Side-chain swaps in a nanobody designed against a DUF3939 protein

The target, a DUF3939 domain-containing protein from Bacillaceae, or possibly one domain of it: MFFRKARKENKKKEEEEEEVVKEIEATIEEVRTAVNEFALNLDNGISLRSIVLDTHEIDFELLHSYLGGKPNKPFYMSKETFEVFEDPDYPKHIDHCQIACDQYFLETGEEPIVQGDKTRTISYFKLKNYLVKNPPFELFLDPNDRMVTHRKKSN

The starting nanobody (VHH): QVQLVESGGGLVQAGDSLRLACAASGISISNAAMGWFRQAPGKEREYIARIRPVAGITYYADSVKGRYTISRDNAKNTAYLQMNSLKPEDTANYYCAAVLGYFRLDSESDYNYWGQGTQVTVSS

Predicted starting complex, target first:
Amino acid sequence: MFFRKARKENKKKEEEEEEVVKEIEATIEEVRTAVNEFALNLDNGISLRSIVLDTHEIDFELLHSYLGGKPNKPFYMSKETFEVFEDPDYPKHIDHCQIACDQYFLETGEEPIVQGDKTRTISYFKLKNYLVKNPPFELFLDPNDRMVTHRKKSN
Amino acid sequence: QVQLVESGGGLVQAGDSLRLACAASGISISNAAMGWFRQAPGKEREYIARIRPVAGITYYADSVKGRYTISRDNAKNTAYLQMNSLKPEDTANYYCAAVLGYFRLDSESDYNYWGQGTQVTVSS
Repeated sequence: MFFRKARKENKKKEEEEEEVVKEIEATIEEVRTAVNEFALNLDNGISLRSIVLDTHEIDFELLHSYLGGKPNKPFYMSKETFEVFEDPDYPKHIDHCQIACDQYFLETGEEPIVQGDKTRTISYFKLKNYLVKNPPFELFLDPNDRMVTHRKKSN
Repeated sequence: QVQLVESGGGLVQAGDSLRLACAASGISISNAAMGWFRQAPGKEREYIARIRPVAGITYYADSVKGRYTISRDNAKNTAYLQMNSLKPEDTANYYCAAVLGYFRLDSESDYNYWGQGTQVTVSS
């Protein structure tokens, strides 16, 4: 046991060539923590988007050392809001909607929300010229930072 | 360890301009949302401006909209608040703040890192 552990750690130090990374169970909260720790160690000018694949899947080749292994299921992250998801559909639509909301606000000075809606539901009708494809679910605009979220705020 | 250090405060006259700086260390501001808050004597802290990571989209409170501009220089790892057409009502202690990574981990909009503040006093 002692020699096998030491050998594994030496092999892990040289992992860029042939490493087999242990699969683990990870909670979304543990993944969020690892992302934050990775972000704290990034050099100035390097974007946190670098860990997000074209599919919005998180690239755990860069993160597994912060988790103790690779998660046994995929996790996803939005590039515009840096939010972690277990569902692959949310981050793509959130990013497209965020870009659309931002452009709408920059051009009109107004927020693209349904008039009179206390939950600040995003109006895909108002975004008609900014979205290529409407998300298949409702999205909401946070009143404090204009970030797009899938979480409906009560009241 | 993350530090935010505000500078550029002072005493100015109504109608003047002033530029605040927030120098960051231990964090790359390109990956952070940066915000400016202010607290006037006897008042609660007011959220006045935010710049998001990535796209650099900005938000301003109605009280400063059109007069203040938040910006950042990623090469200097510094955020700025340009304040124009200052009024006596703008007198406050001004704070820089940052949040990194997943912005909603605890379901609050609170910033995780704060500076100590810089005083701005606008005389009539």

The site considered here includes helical target residues such as Arg32, Asn36, Leu40 and Asp102, a strand running from Phe82 to Val84, and the stretch from Asp142 to Met147. Residues are numbered sequentially along each chain, with no antibody numbering scheme. Every structure and every effect on binding below is a computer prediction, with nothing measured.

Each variant is built from the best design so far, called the reference, and compared with it. All swaps are in the binder, within its three binding loops, CDR1 to CDR3. The starting nanobody is the first reference, and it has no reliable placement on the target.

1. What does p.Asn31Val/p.Arg52Ser do? It replaces an amide in CDR1 with a branched hydrocarbon and a long positive side chain in CDR2 with a short hydroxyl, and neither old residue has dependable contacts. Predicted affinity decreases, and the starting design remains the reference. The variant cannot be placed with confidence either, so no contact explains the drop.

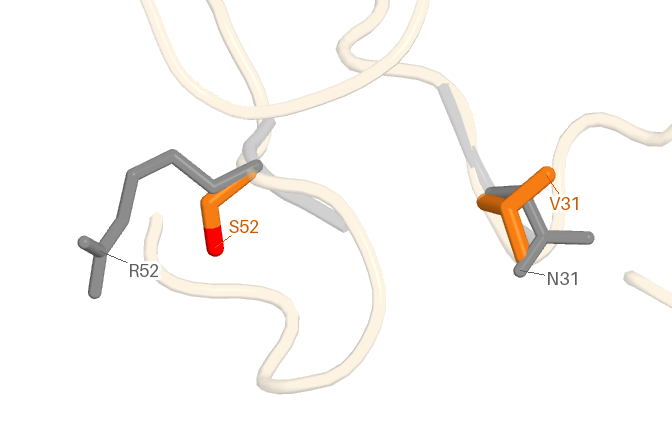
The p.Asn31Val/p.Arg52Ser swaps with the old binder laid onto the new pose, old side chains gray and new ones orange; target residues, blue in these close-ups, are too distant to be drawn here. These views use one predicted model apiece and draw its polar contacts as dashes; only those that persist from model to model count as bonds in the text.

2. How does p.Arg52Ile/p.Leu100Lys fare? CDR2 gives up a positive charge and CDR3 gains one, again at positions with no established partners. Predicted affinity is lower, so neither swap is kept. The pose remains uncertain. Both variants so far remove binder Arg52, which hints that it is useful, although each carries another swap as well.

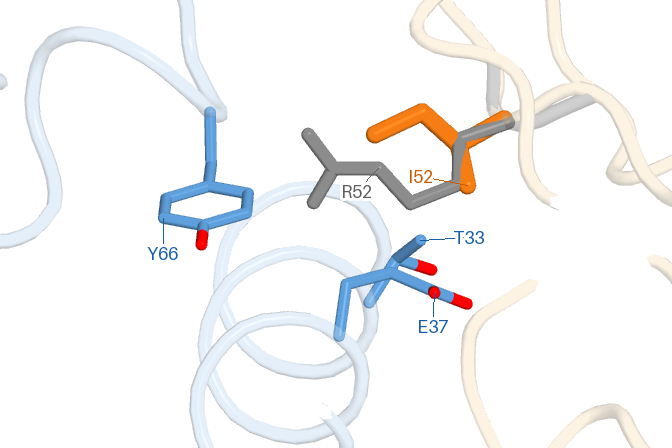
The p.Arg52Ile swap, with the old binder laid onto the new pose, near target Thr33, Glu37 and Tyr66.

3. What follows from p.Tyr102Asp/p.Ser109Asn? In CDR3, an aromatic ring becomes a short acid and a hydroxyl becomes an amide, with no trustworthy contacts known for the old residues. Predicted affinity is about the same, and the reference stays. The added negative charge does not bring a well-defined complex.

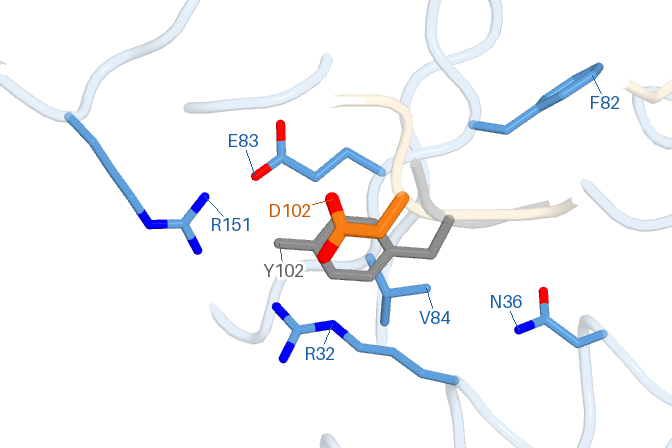
The p.Tyr102Asp swap with target Arg32, Asn36, Phe82, Glu83, Val84 and Arg151.

4. And what of p.Ser28Phe/p.Tyr102Asp? The same acid now accompanies a large ring in CDR1, where binder Ser28 also has no known partner. There is little change in predicted affinity, and the variant is set aside. Its placement is still unreliable, and in neither pairing does the aspartate offer a visible advantage over tyrosine.

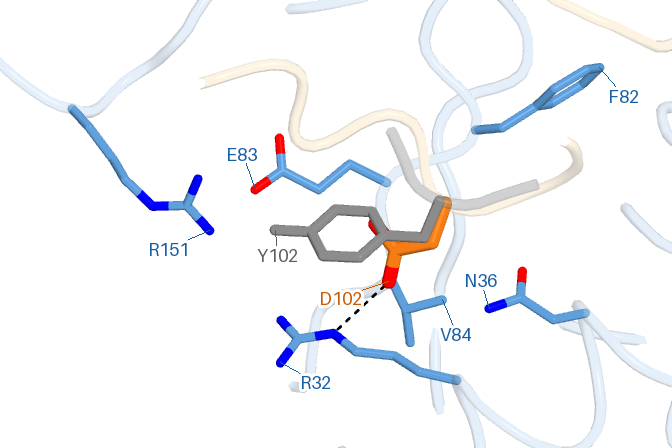
The p.Tyr102Asp swap in this variant, shown among target Arg32, Asn36, Phe82 to Val84 and Arg151.

5. What happens with p.Tyr102Ser/p.Phe103Tyr? Of these neighbouring CDR3 aromatics, neither with dependable contacts, the first shrinks to serine and the second gains a hydroxyl. Predicted affinity increases, and this variant becomes the reference. A credible pose now appears. Binder Ser102 rests against target Arg32 and hydrogen-bonds to its backbone, while its own backbone pairs with that of target Phe82. Binder Tyr103 lies against target Asn36. A small, neutral residue may let the loop approach closely enough for backbone bonding, but the credit belongs to the pair.

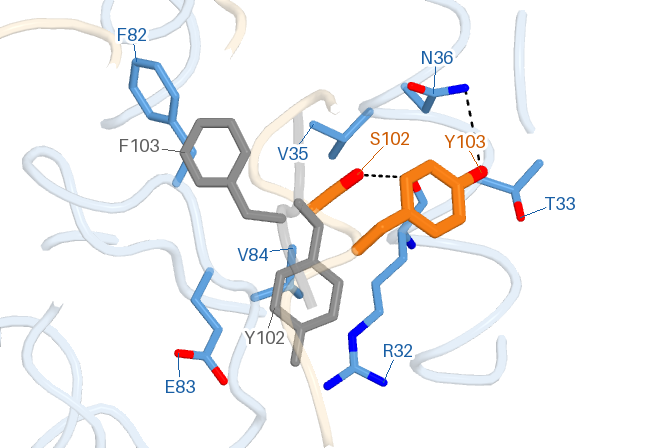
The p.Tyr102Ser/p.Phe103Tyr swaps beside target Arg32, Asn36 and Phe82 to Val84.

6. How does the interface respond to p.Tyr59Trp? Binder Tyr59, in CDR2, only grazes the target stretch from Pro143 to Arg146. Predicted affinity decreases sharply, and the tyrosine is retained. With tryptophan there, the binder no longer has a reliable pose. The larger ring may fit poorly beside that stretch, or the hydroxyl may be missed. Either way, a light contact does not mean that a position is free to change.

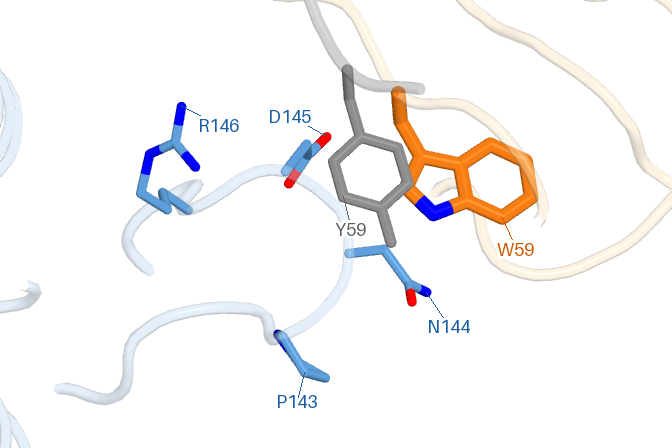
The p.Tyr59Trp swap next to target Pro143, Asn144, Asp145 and Arg146.

7. What comes of p.Tyr59Trp/p.Ser102Lys? Besides replacing the tyrosine that brushes target Pro143 to Arg146, this puts a long positive side chain in place of the serine bonded to the backbones of target Arg32 and Phe82. Predicted affinity is far lower, and the reference holds. The pose again becomes uncertain. Lysine could be unwelcome beside the target's arginine, but tryptophan alone already causes a large loss, so the lysine cannot be judged from this variant.

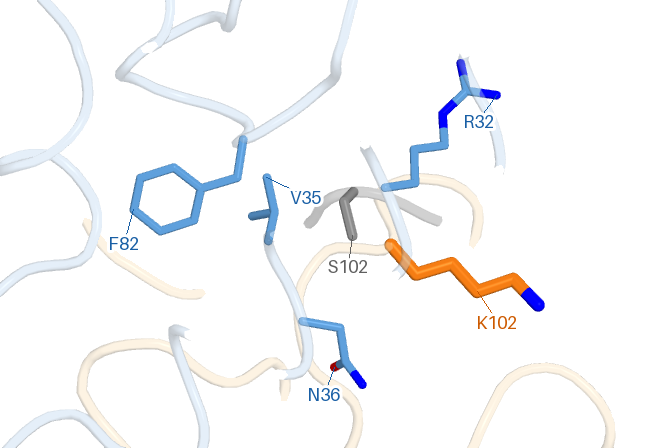
The p.Ser102Lys swap with target Arg32, Val35, Asn36 and Phe82.

8. What is the effect of p.Gly101Gln/p.Leu105Thr? In CDR3, binder Gly101 skims target Thr81 to Glu83, and binder Leu105 just reaches target Arg151. Predicted affinity is higher, and both swaps pass into a new reference. Gln101 lies against target Arg32, and Thr105 hydrogen-bonds to target Asp145. Elsewhere, binder Val54 comes to rest on target Glu80. Neutral polar side chains plausibly suit this charged surface, with glutamine adding reach and threonine offering a hydroxyl to an acid, though their separate shares are unknown.

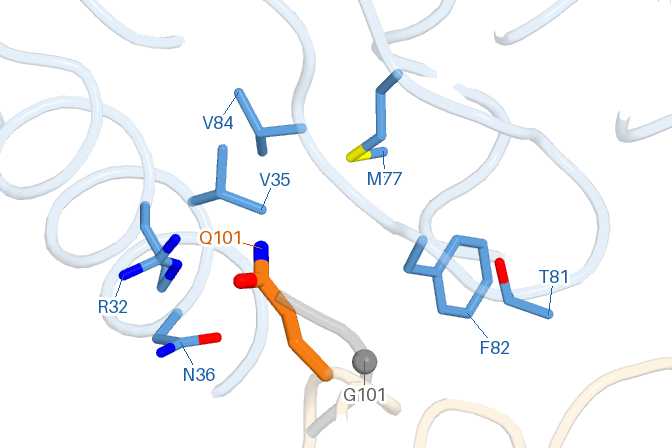
The p.Gly101Gln swap amid target Arg32, Val35, Asn36, Thr81 and Phe82.

9. Where does p.Arg52Ser/p.Asp106Tyr lead? Binder Arg52 now forms a salt bridge with target Asp102, hydrogen-bonds to target Gln98, and lies against both Gln98 and Asp145. Binder Asp106, in CDR3, has only glancing contact with target Asn144. Predicted affinity decreases steeply, so the variant is dropped. No dependable pose remains. Serine has neither the length nor the charge to replace arginine in this acidic patch, which is the likely cause and fits the earlier losses, although the new tyrosine may contribute.

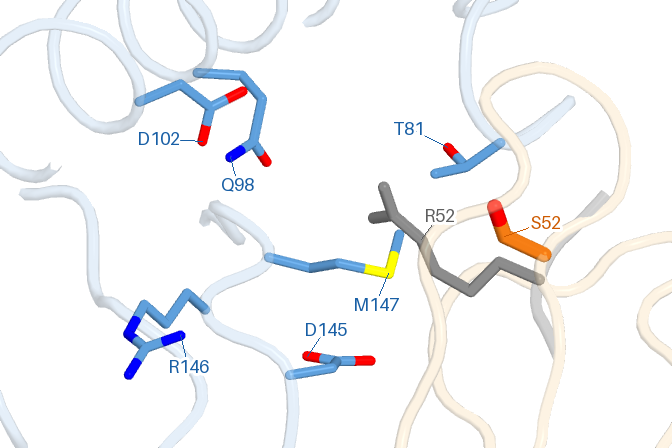
The p.Arg52Ser swap facing target Gln98, Asp102, Asp145, Arg146 and Met147.

10. What does p.Leu100Ala/p.Tyr103Ile do to the complex? Both positions are in CDR3, where binder Leu100 covers target Asn36, Ala39 and Leu40 and binder Tyr103 now leans on target Arg32. Predicted affinity is much lower, and the reference is unchanged. The binder loses its defined placement. Alanine probably leaves the hydrophobic face of the helix less well covered, and isoleucine lacks a flat ring to lay against arginine. Either loss could account for the result.

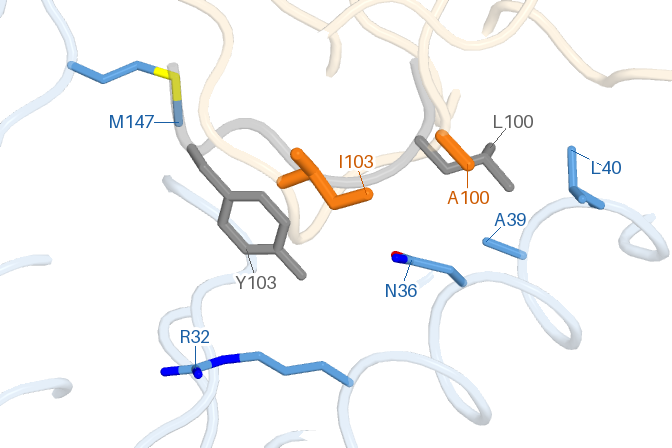
The p.Leu100Ala/p.Tyr103Ile swaps with target Arg32, Asn36, Ala39, Leu40 and Met147.

11. How does p.Ile27His compare? Binder Ile27, in CDR1, sits against target Leu40. Predicted affinity increases, making this the reference. Histidine keeps that contact and adds a hydrogen bond to target Asn41. Nearby, the backbone of binder Ser28 pairs with that of target Leu40, and binder Ser30 bonds to the backbone of target Gly45, while binder Leu100 loses touch with target Ala39. This lone swap earns the credit, probably because a polar ring can both cover the leucine and bond to the asparagine, helping to seat CDR1.

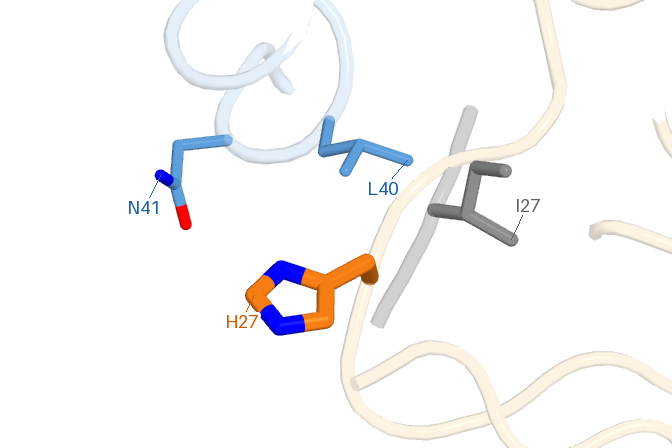
The p.Ile27His swap beside target Leu40 and Asn41.

12. What results from p.Tyr59Phe/p.Ser107Asn? Binder Tyr59 now rests on target Pro143 and Asn144, whereas binder Ser107, in CDR3, has no consistent partner. There is a large decrease in predicted affinity, and neither swap is carried forward. Phe59 lies along target Asn144, Asp145 and Arg146 instead, and Asn107 also finds no lasting contact. The missing hydroxyl may let the ring slide away from the proline, but an effect of the asparagine on CDR3 shape is also possible.

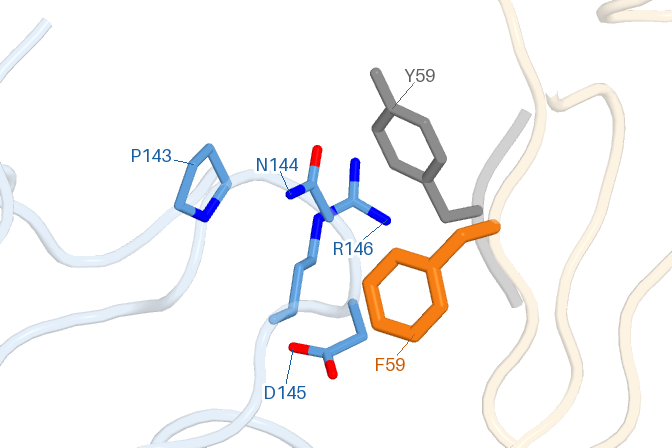
The p.Tyr59Phe swap along target Pro143 to Arg146.

13. What does p.Ser102Lys do by itself? In this reference, binder Ser102 hydrogen-bonds to target Asn36 and pairs backbones with target Phe82. Predicted affinity is far lower, so serine stays. Lysine makes a salt bridge with target Asp145 and contacts target Met147, but the serine's bonds are gone. The long side chain seems to need a different arrangement at the interface, and a new salt bridge does not make up for the fit that is lost.

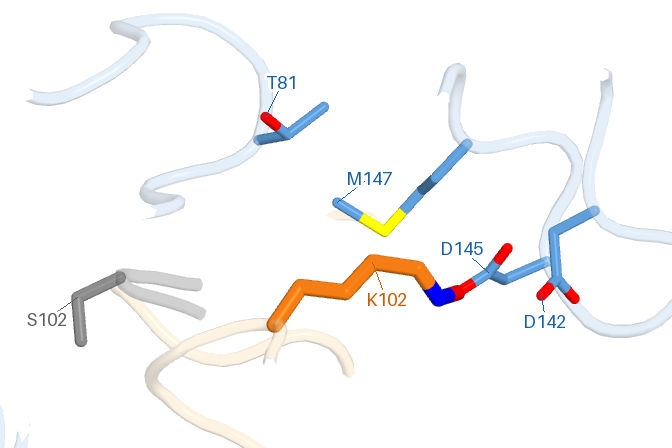
The p.Ser102Lys swap, with the old binder laid onto the new pose, near target Thr81, Asp142, Asp145 and Met147.

14. How does p.Tyr59Arg/p.Ser102Arg turn out? Arginines replace the tyrosine resting on target Pro143 and Asn144 and the serine bonded to target Asn36 and Phe82. Predicted affinity decreases greatly, and the reference stands. Arg59 keeps the tyrosine's contacts, bonds to the Pro143 backbone and forms a salt bridge with target Glu111, but sits near the positive target Arg146. Arg102 forms salt bridges with target Asp142 and Asp145 and meets target Met147. Binder Arg104 loses its contact with that methionine, while binder Ser30 settles against target Gly45. Charge repulsion and loss of the serine's bonds may together outweigh the new pairings.

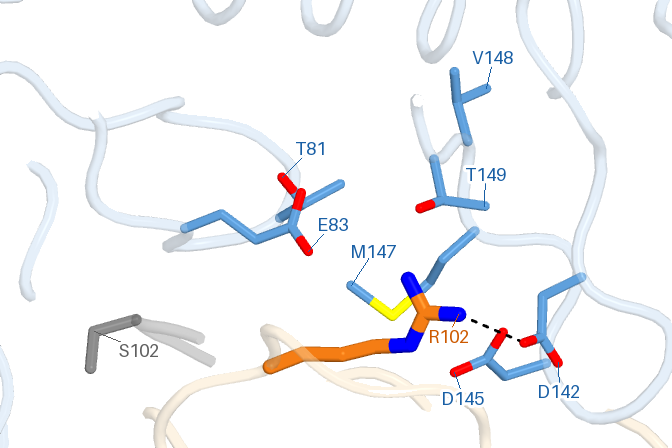
The p.Ser102Arg swap, with the old binder laid onto the new pose, among target Glu83, Asp142, Asp145 and Met147.

15. What about p.Ile57Gly/p.Tyr59Gln? In CDR2, binder Ile57 touches target Asp102, and binder Tyr59 lies on target Pro143 and Asn144. Predicted affinity is much lower, and the variant is discarded. It cannot be positioned reliably. Every variant that replaces Tyr59 has suffered a large loss, which makes the glutamine the likelier cause, although this pair cannot clear the glycine.

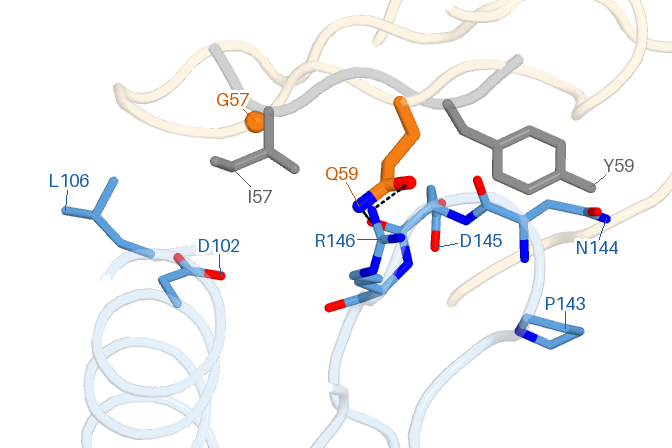
The p.Ile57Gly/p.Tyr59Gln swaps with target Asp102, Leu106 and Pro143 to Arg146.

16. What happens when p.His27Ile/p.Ser102Tyr restores two starting residues? Binder His27 contacts target Leu40 and bonds to Asn41, while binder Ser102 bonds to target Asn36 and Phe82. Predicted affinity decreases, so histidine and serine remain. Ile27 keeps only the Leu40 contact, and the backbone bonds involving binder Ser28 and Ser30 disappear. Tyr102 rests on target Met147 without the serine's bonds, and binder Gln101 picks up target Val35. Undoing the histidine's gain could explain the drop, and bulk at position 102 may add to it.

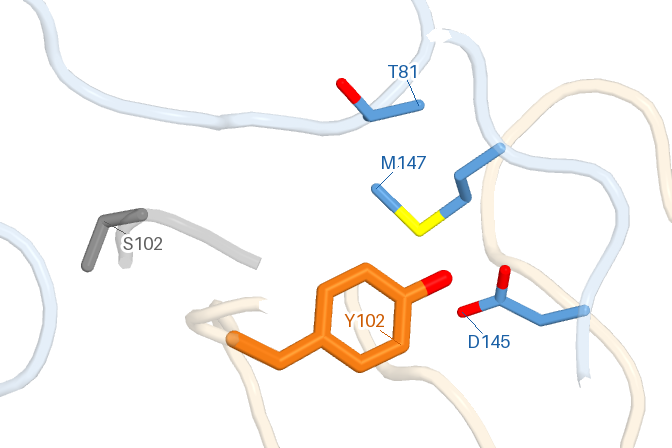
The p.Ser102Tyr swap, with the old binder laid onto the new pose, near target Thr81, Asp145 and Met147.

17. What does p.Ala55Gly/p.Ile57Gly bring? It strips two CDR2 side chains: that of binder Ala55, which has no regular partner, and that of binder Ile57, which touches target Asp102. Predicted affinity is higher, and the variant takes over as the reference. Gly55 remains without a steady contact, and Gly57 only brushes target Arg146. Binder Ser30 gains contact with target Gly45 and binder Tyr103 with target Glu83 and Arg151, while binder Arg104 loses its salt bridge to target Asp145 and its contact with Met147. The glycines' own contacts do not explain the gain. Added flexibility, or removal of a hydrocarbon beside an acid, may let the binder settle differently. That Gly57 is tolerated here strengthens the case against Gln59.

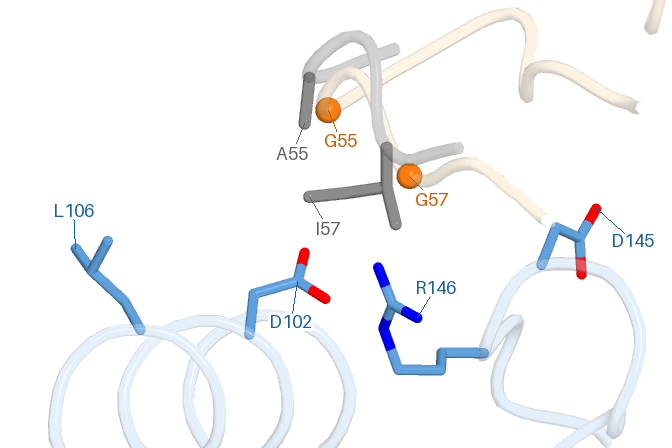
The p.Ala55Gly/p.Ile57Gly swaps near target Asp102, Leu106, Asp145 and Arg146.

This last reference is the best design overall. It carries p.Ile27His/p.Ala55Gly/p.Ile57Gly/p.Gly101Gln/p.Tyr102Ser/p.Phe103Tyr/p.Leu105Thr, and its predicted affinity is far higher than that of the start, although the modelled interface is only moderately certain.

Its sequence: QVQLVESGGGLVQAGDSLRLACAASGHSISNAAMGWFRQAPGKEREYIARIRPVGGGTYYADSVKGRYTISRDNAKNTAYLQMNSLKPEDTANYYCAAVLQSYRTDSESDYNYWGQGTQVTVSS

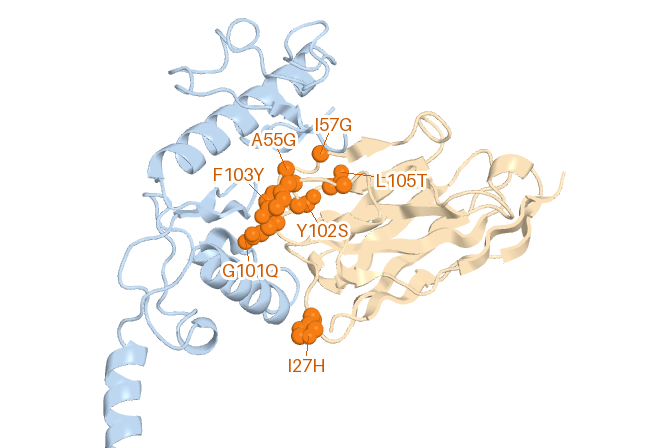
The whole final complex, with the target pale blue, the binder pale orange and the side chains that differ from the start as orange spheres.

For CDR1, the predictions favor a polar ring at binder position 27, where histidine covers target Leu40 and bonds to Asn41. Binder Ser28, Ser30 and Asn31 extend this edge through hydrogen bonds to the target backbone between Leu40 and Leu48.

For CDR2, they favor a long positive side chain at position 52, paired with target Asp102, while binder Arg50 pairs with target Asp145. Binder Pro53 and Val54 cover target Phe82. Tyrosine is preferred at position 59, against target Asn144, and glycines are favored as a pair at 55 and 57.

For CDR3, they favor leucine at 100 against target Asn36 and Leu40, glutamine at 101 bonding to Asn36, tyrosine at 103 against target Glu83 and Arg151, and threonine at 105, which ends up bonding to target Asn144. These preferences come from paired swaps and are less certain individually. Position 102 does best with a small, neutral serine, even though its earlier bonds are not among the final model's contacts.

The changes to avoid, by these predictions, are removing binder Arg52, replacing Tyr59 even with another aromatic, trimming Leu100 and Tyr103 together, and putting a long or bulky side chain at 102, even one that gains a salt bridge.